The target is a pimeloyl-ACP methyl ester carboxylesterase from Catenuloplanes.

Target sequence: MSRLPVWFEARGAGPVIIFPCRTRKEHADLAERLADRFRVVRYLPRHVTGIDAPEGDAEDWVTWEEQEDGPAFWGGKPIEDFPVELEVADLHRVADEAGAARFVLAGYSGTAALAAFLAPLTPRAAGLLAGGFPILGSKEYWMGSAEGARLAYLTAGLRALADNAFATALMYRAWHDRDDRPALTALPGPKIVWYGANDGEPGCLLHESRPGIRLARRLRETRAELEACGVTVLELPGLDHLSVQAAPDTVAARLRVLLAGRTW

Starting nanobody, numbered sequentially along the chain: EVQLVESGGGLVQAGGSLGLSCSASGLISSILFTGWYRQAPGKQREFVARIFSKGGTNYADTVKGRFTISRDNAKNTVYLQMNSLKPEDTAVYYCSSVTLSMKQYWGQGTLVTVSS

In silico complex, binder last:
């Protein structure tokens, strides 16, 4: 009762894949398509406000009642740094509830960033499945983007979204000094990155409204470095940032081939 | 600020053993994990083994069963015991720590040469 509840949902059986999510719907379609071979877990991290997101169209929104122990305030104090120990402890609790000693972390876009940030920070992470995020790219850019989003949300009176953006900015601030190349080599199991070939091209509506986001270009530029770290890099022809999310059959088919026969 | 000093490198024949040490000083209470990485000539730096302050270890597949990482908290020192050494293990071995504030620190490296 004195700690934040950790919402999670598990499907299937087999090696465990864990998706940090921002809503209860996020990654559900991909998880369903992987559940015949894997035990797929989706959970809401504590820095995601409104773990009881409303039903319907509002499910992609996090709702936060103003409280001293919200994501911007842990234990009645404003946070100054991303709460790594608390986030890792929640992840371990979810893994324990799912019966997993080891797990692969997975995500897309912002949740791929969170998965890539967390995976090297626990001995229980066996691998990483990260779509639509340039892991080896500049974290300062993303930190600035999150700070800008926070200010916009505060101006619009959207406190819960502002608190999430603040926690995200703190995550990137914590991350920017880490050399991700040796961090990725510390993950012994599958490491897969995917992206739409047109991610960041004209006509990619959501993420290309922000200057400097060119996800496919960034991933192509760093492909050789990723591969040297044991990462398999998948470029998906004809898709952009949003249409990859709308193509769970395509993503699942590629992941099932690459993960065939793998255990962790 | 964390400072890391490696020691124990040297020349050893294939099949032999060698122990490396990594002594930590400074703000050591903030360390999340300490690990060993290695870089052979012309190759990228690669992970070897790591040990978390709260427990838990990870090993690269290429060293499992041959190398053991351990920690002596009283000495603030992390050890890498390397057994059944192969010429392929020849590299400069680096100690690295990551802190709770996500700062990453590196030692200067110690050369291990495994002769046939």
């Amino acid at each position: 009762m004195s700690r934040l509840p950790v919402w999670f949902e598990a499907r299937g059986a087999g090696p465990v894949i864990i998706f940090p999510c921002r809503t209860r719907k996020e990654h559900a379609d991909l998880a369903e398509r992987l559940a015949d071979r894997f035990r797929v877990v989706r959970y809401l991290p504590r820095h995601v406000t409104g773990i009881d997101a409303p039903e319907g169209d509002a499910e992609d929104w996090v709702t936060w009642e103003e409280q001293e122990d919200g994501p911007a305030f842990w234990g009645g104090k404003p946070i100054e740094d991303f709460p790594v120990e608390l986030e890792v402890a929640d992840l371990h609790r979810v893994a324990d509830e799912a019966g997993a000693a080891r797990f692969v972390l997975a995500g897309y876009s912002g949740t791929a960033a969170l998965a890539a940030f967390l995976a090297p920070l626990t001995p229980r992470a066996a691998g990483l499945l990260a779509g639509g995020f340039p892991i080896l790219g500049s974290k300062e850019y993303w930190m600035g983007s999150a700070e800008g989003a926070r200010l916009a949300y505060l101006t619009a009176g959207l406190r819960a979204l502002a608190d999430n953006a603040f926690a995200t900015a703190l995550m990137y601030r914590a991350w920017h000094d880490r050399d991700d190349r040796p961090a990725l080599t510390a993950l012994p199991g599958p490491k897969i990155v995917w992206y739409g070939a047109n991610d960041g091209e004209p006509g990619c509506l959501l993420h290309e409204s922000r200057p400097g986001i060119r996800l496919a270009r960034r991933l192509r530029e760093t492909r050789a470095e990723l591969e040297a770290c044991g990462v398999t890099v998948l470029e998906l022809p004809g898709l952009d940032h949003l249409s990859v999310q709308a193509a769970p059959d395509t993503v699942a088919a590629r992941l099932r081939v690459l993960l065939a026969g793998r255990t962790w | 600020e964390v400072q890391l000093v490696e020691s124990g490198g040297g020349l050893v024949q294939a099949g032999g053993s060698l122990g490396l040490s990594c002594s930590a000083s400074g703000l050591i209470s903030s360390i999340l994990f300490t690990g060993w990485y290695r870089q052979a000539p012309g190759k990228q730096r690669e992970f070897v083994a790591r040990i978390f302050s709260k427990g838990g270890t990870n090993y690269a597949d290429t060293v499992k069963g041959r190398f053991t990482i351990s920690r002596d908290n009283a000495k603030n020192t992390v050890y890498l015991q390397m057994n059944s050494l192969k010429p392929e293990d020849t590299a400069v071995y680096y100690c690295s720590s990551v802190t709770l504030s996500m700062k990453q620190y590196w030692g200067q490296g110690t050369l291990v040469t495994v002769s046939s």

All structures and outcomes here are computed predictions, not measurements.

With F33→V/T57→V, is the binder predicted to hold the target more firmly? No, far less firmly. Its F33, in CDR1, only grazes the target's P120 and L121, and its T57, in CDR2, grazes the target's P123. The double mutant cannot be placed reliably, and such light contacts do not explain why. The starting design remains the baseline.

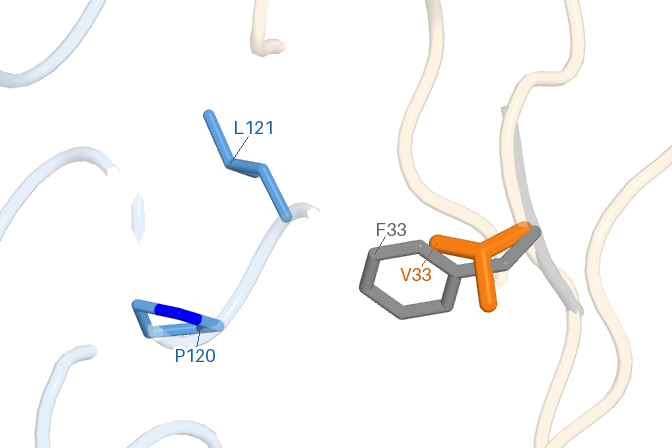
F33→V is overlaid on the baseline pose near the target's P120 and L121, with the old side chain gray, the new one orange and target residues blue. Dashes in these pictures mark polar contacts in a single prediction; the text follows the consensus of the predictions, so the two can differ.

Would T57→E/S101→K be a step backward? No, it is a predicted step forward, and both mutations enter the baseline. The binder's E57 brushes the target's P123 much as threonine does. In CDR3, S101 hardly reaches the target's A174, whereas the longer K101 rests against the target's D81. A positive side chain plausibly suits that acidic spot, though neither mutation is tested alone.

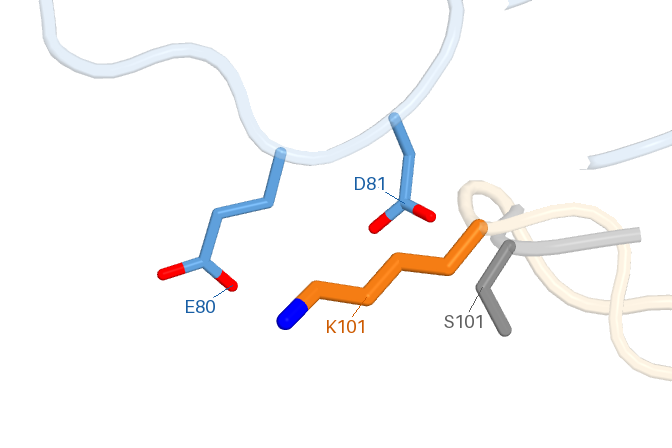
S101→K is shown with the target's E80 and D81.

If N58→W/K101→H were built, would it beat the baseline? Probably not; it is expected to fall far short. The binder's N58, in CDR2, lies against the target's P123 and hydrogen-bonds to its backbone, while K101 meets the target's D81. No dependable pose emerges for the variant. Tryptophan may be too bulky to keep that bond, and histidine is shorter than lysine and mostly uncharged, so either could be responsible.

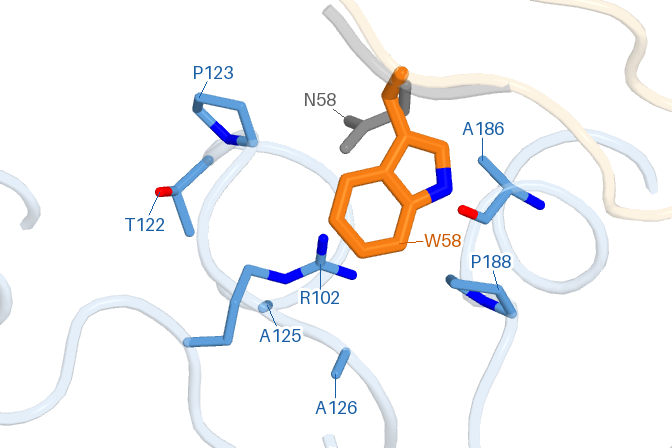
N58→W is overlaid on the baseline pose among the target's T122, P123, A186 and P188.

Is there any binding benefit from K101→F? None; it is a large predicted liability. Replacing only the lysine that touches the target's D81 leaves the binding mode uncertain. As with histidine, the likely lesson is that a ring is a poor substitute for a flexible, positive side chain beside an aspartate. K101 stays.

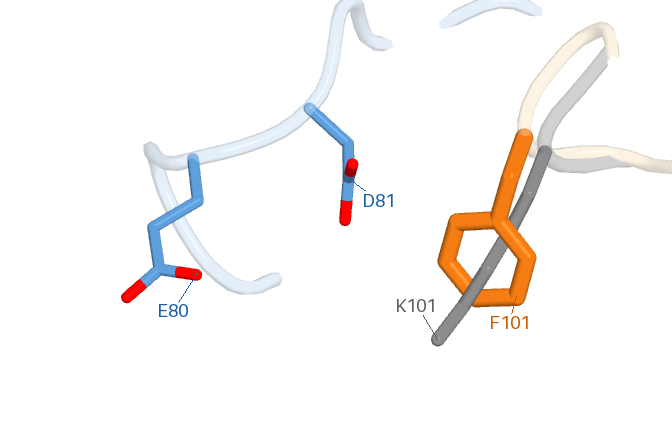
K101→F is shown near the target's E80 and D81.

Would L32→R/L100→I leave the binder binding any differently? No, essentially no differently in the prediction. In CDR1, R32 keeps leucine's contact with the target's L121, adds a hydrogen bond to its backbone and forms a salt bridge with the target's E85. In CDR3, L100 leans on E85, but I100 scarcely reaches it. Elsewhere, the binder's Y37 gains a hydrogen bond to the backbone of the target's P182, and its M102 loses the target's V84. Gains and losses may cancel, and the baseline is unchanged.

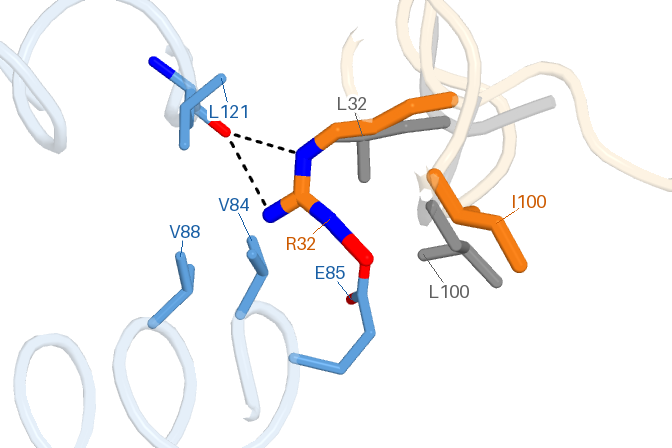
L32→R/L100→I is shown with the target's V84, E85, V88 and L121.

Does R50→Y/F52→M give a firmer predicted grip? No, a far weaker one, with no trustworthy pose. Both positions are in CDR2. The binder's R50 hydrogen-bonds to the backbone of the target's P120 and T122, and its F52 covers the target's L121, T122 and P123, where a helix gives way to a loop. Tyrosine probably cannot reproduce arginine's bonds, and methionine lacks a flat ring, but their effects cannot be separated.

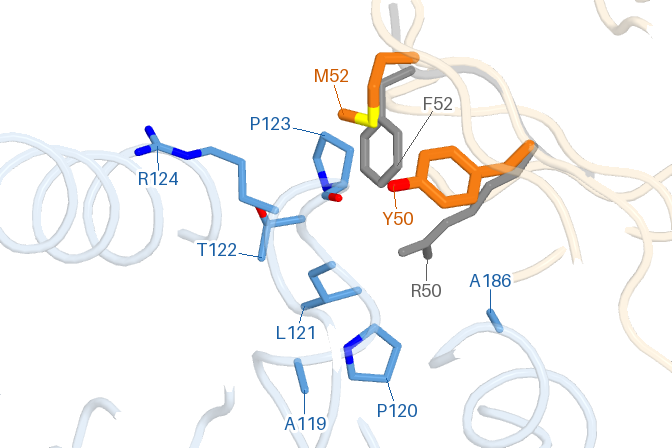
R50→Y/F52→M is overlaid on the baseline pose along the target's A119 to R124.

Is F52→R/N58→E a setback? Yes, predicted binding worsens sharply, and the binder finds no convincing placement. Its F52 and N58 both sit against the target's P123, and the variant puts charges at this largely nonpolar spot. Glutamate also lacks asparagine's side-chain hydrogen-bond donor, which may cost the link to the proline's backbone.

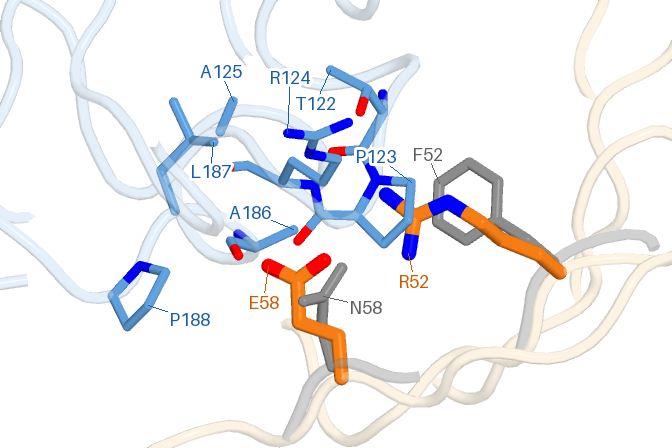
F52→R/N58→E is overlaid on the baseline pose near the target's T122, P123 and A186.

Would an L100→R variant outdo the baseline? Most likely, yes, and it becomes the new baseline. Leucine merely rests against the target's E85, on a helix, while arginine forms a salt bridge with it. The binder's L32 also comes into contact with E85. Since this mutation is made alone, it is good evidence that pairing with the glutamate's charge helps.

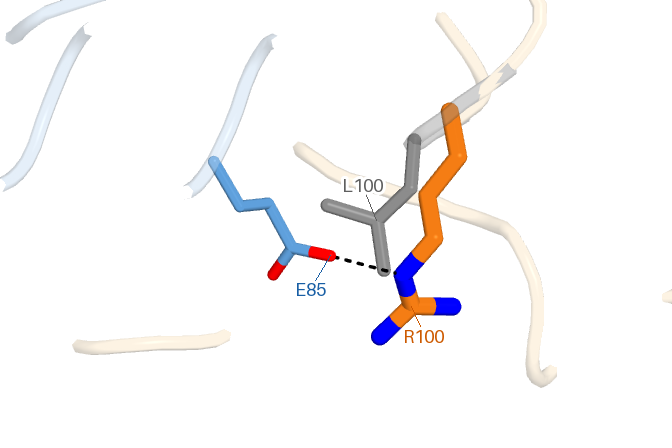
L100→R is shown with the target's E85.

Does G56→I bring any benefit? No, it is a severe predicted liability. The binder's G56, in CDR2, only skims the target's P123, and isoleucine presses against it. However, the binder's L32 loses its contact with the target's E85, its K54 loses a salt bridge to that residue, and its M102 leaves the target's F117. The added bulk may shift the binder, or the loop may need glycine's flexibility.

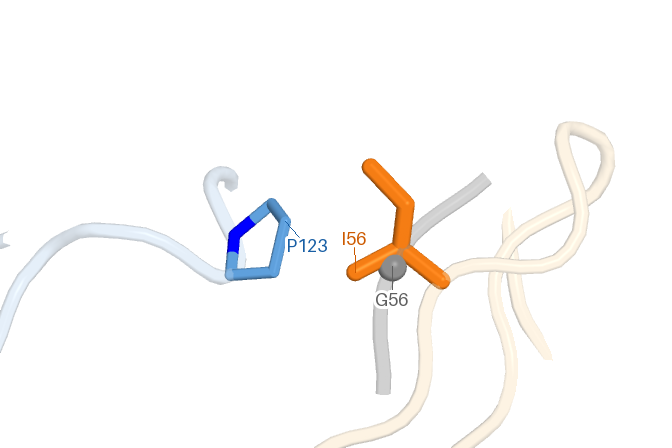
G56→I is shown beside the target's P123.

Would G56→I/R100→H change how the binder binds? Yes, it is predicted to bind much more weakly, without a settled pose. Isoleucine again replaces the glycine beside the target's P123, and histidine is unlikely to maintain arginine's salt bridge with the target's E85. G56→I is very harmful by itself, so histidine's share is unclear.

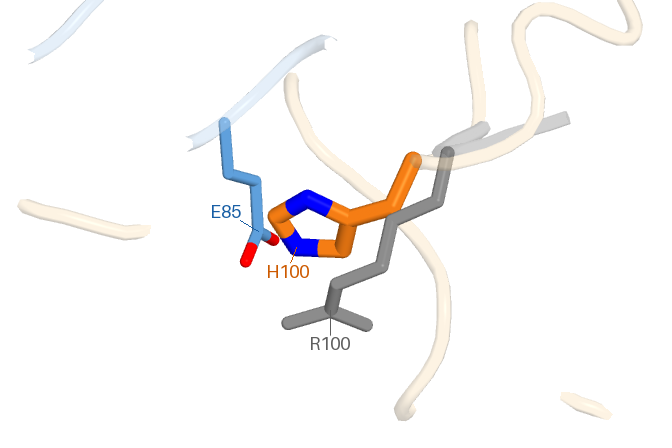
R100→H is shown with the target's E85.

Is the binder expected to hold on more tightly with F52→Y? No, far less tightly. The mutation adds just a hydroxyl to the ring lying across the target's L121, T122 and P123, yet the complex can no longer be modelled with confidence. The site may have neither room nor a bonding partner for that group. The baseline keeps phenylalanine.

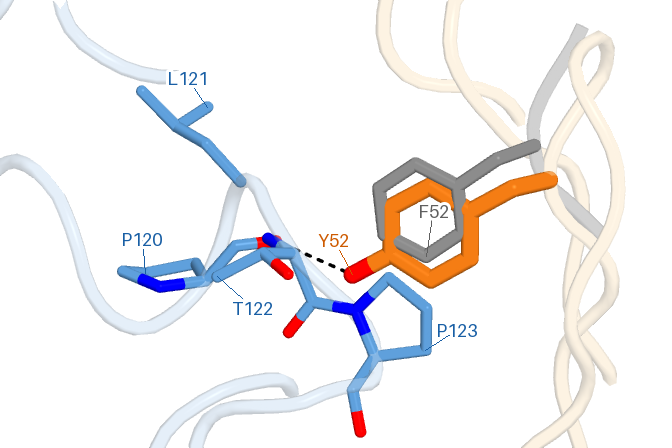
F52→Y is shown with the target's P120, L121, T122 and P123.

Would G55→M set the binder back? Yes, modelled binding worsens greatly. In CDR2, methionine turns glycine's glancing contact with the target's P123 into a close one. Meanwhile, the binder's L32 loses the target's E85, its F33 loses the target's L121, and its framework F47 loses a backbone hydrogen bond with the target's T185. As at position 56, filling the space seems to disturb the wider fit.

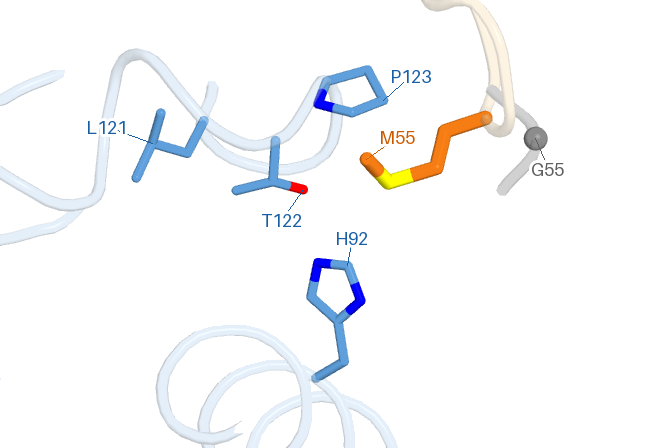
G55→M is shown near the target's H92, L121, T122 and P123.

If F33→M/F52→Y were made, would it surpass the baseline? Probably not; the prediction puts it far behind, with no reliable pose. In this baseline, both of the binder's phenylalanines lie against the target's L121. F52→Y alone is enough for such a loss, so the trial says little about methionine at position 33.

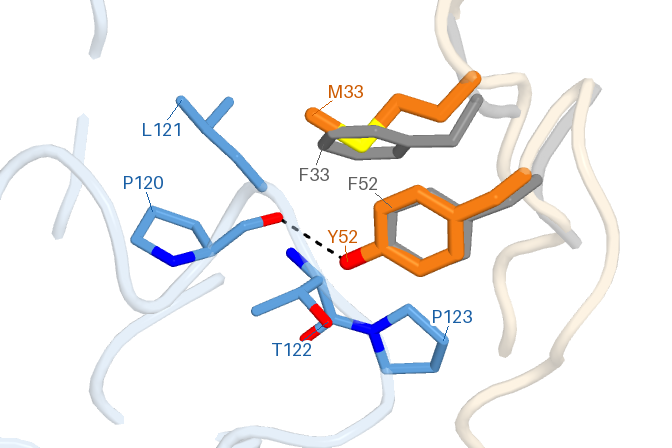
F33→M/F52→Y is shown with the target's P120, L121, T122 and P123.

Is anything gained from F33→D/V98→M? Yes, there is a predicted benefit, and both mutations join the baseline. The binder's D33 gives up phenylalanine's contact with the target's L121 and only brushes the target's P120. In CDR3, V98 has no lasting contact, but the longer M98 lies against the target's loop residue R178, whose hydrocarbon stretch can suit methionine.

The surroundings adjust too. The binder's M102 also reaches R178, its Y37 hydrogen-bonds to the backbone of the target's P182, and its R50 meets the target's A186. The binder's L32, F47 and R50 lose their respective links to the target's E85, T185 backbone and T122 backbone. The packing around R178 may explain the gain, but neither mutation is isolated.

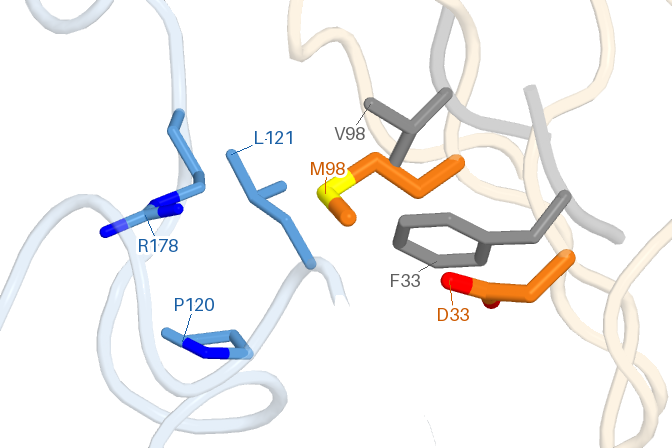
F33→D/V98→M is shown with the target's P120, L121 and R178.

Would L32→A make any difference to binding? Yes, the binder is predicted to bind more weakly. Its L32 now only grazes the target's L121, and alanine makes no consistent contact. So faint a contact hardly explains the loss; a larger side chain may also support CDR1. L32 stays.

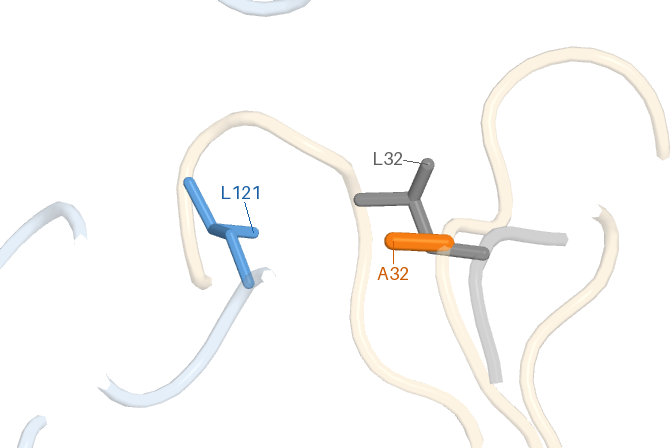
L32→A is shown near the target's L121.

The best design overall carries F33→D/T57→E/V98→M/L100→R/S101→K. It has a confidently modelled interface and is predicted to bind far better than the start.

Final sequence: EVQLVESGGGLVQAGGSLGLSCSASGLISSILDTGWYRQAPGKQREFVARIFSKGGENYADTVKGRFTISRDNAKNTVYLQMNSLKPEDTAVYYCSSMTRKMKQYWGQGTLVTVSS

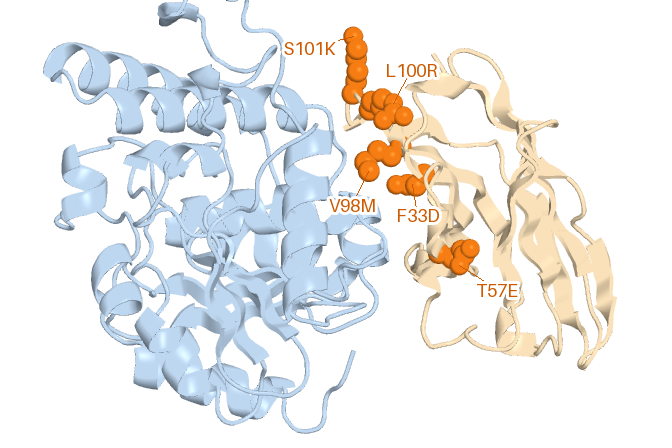
The final complex shows the target in pale blue, the binder in pale orange and the mutated side chains as orange spheres.

So what does this target want from a binder? Along the target's P120 to P123, the predictions favor the binder's F52 as a nonpolar ring, with R50 and N58 hydrogen-bonding to the target's backbone. On the target's acidic side, they favor positive side chains: R100 for a salt bridge with E85, and K101, although its contact with D81 is not evident in the final model.

They also favor long, flexible, nonpolar residues in CDR3, with M98 against the target's R178 and M102 spanning the target's V84, F117, L121 and R178. The binder's framework, never varied here, completes the interface: Y37 and W106 meet the target's P182, F47 its T185 and A186, and Q44 its A228.

The predictions argue against bulk at the binder's G55 and G56, a ring at 101, alanine at 32 and even an added hydroxyl at 52. Position 33 need not be aromatic, at least alongside M98. A new contact appears worthwhile only when the rest of the interface can accommodate it.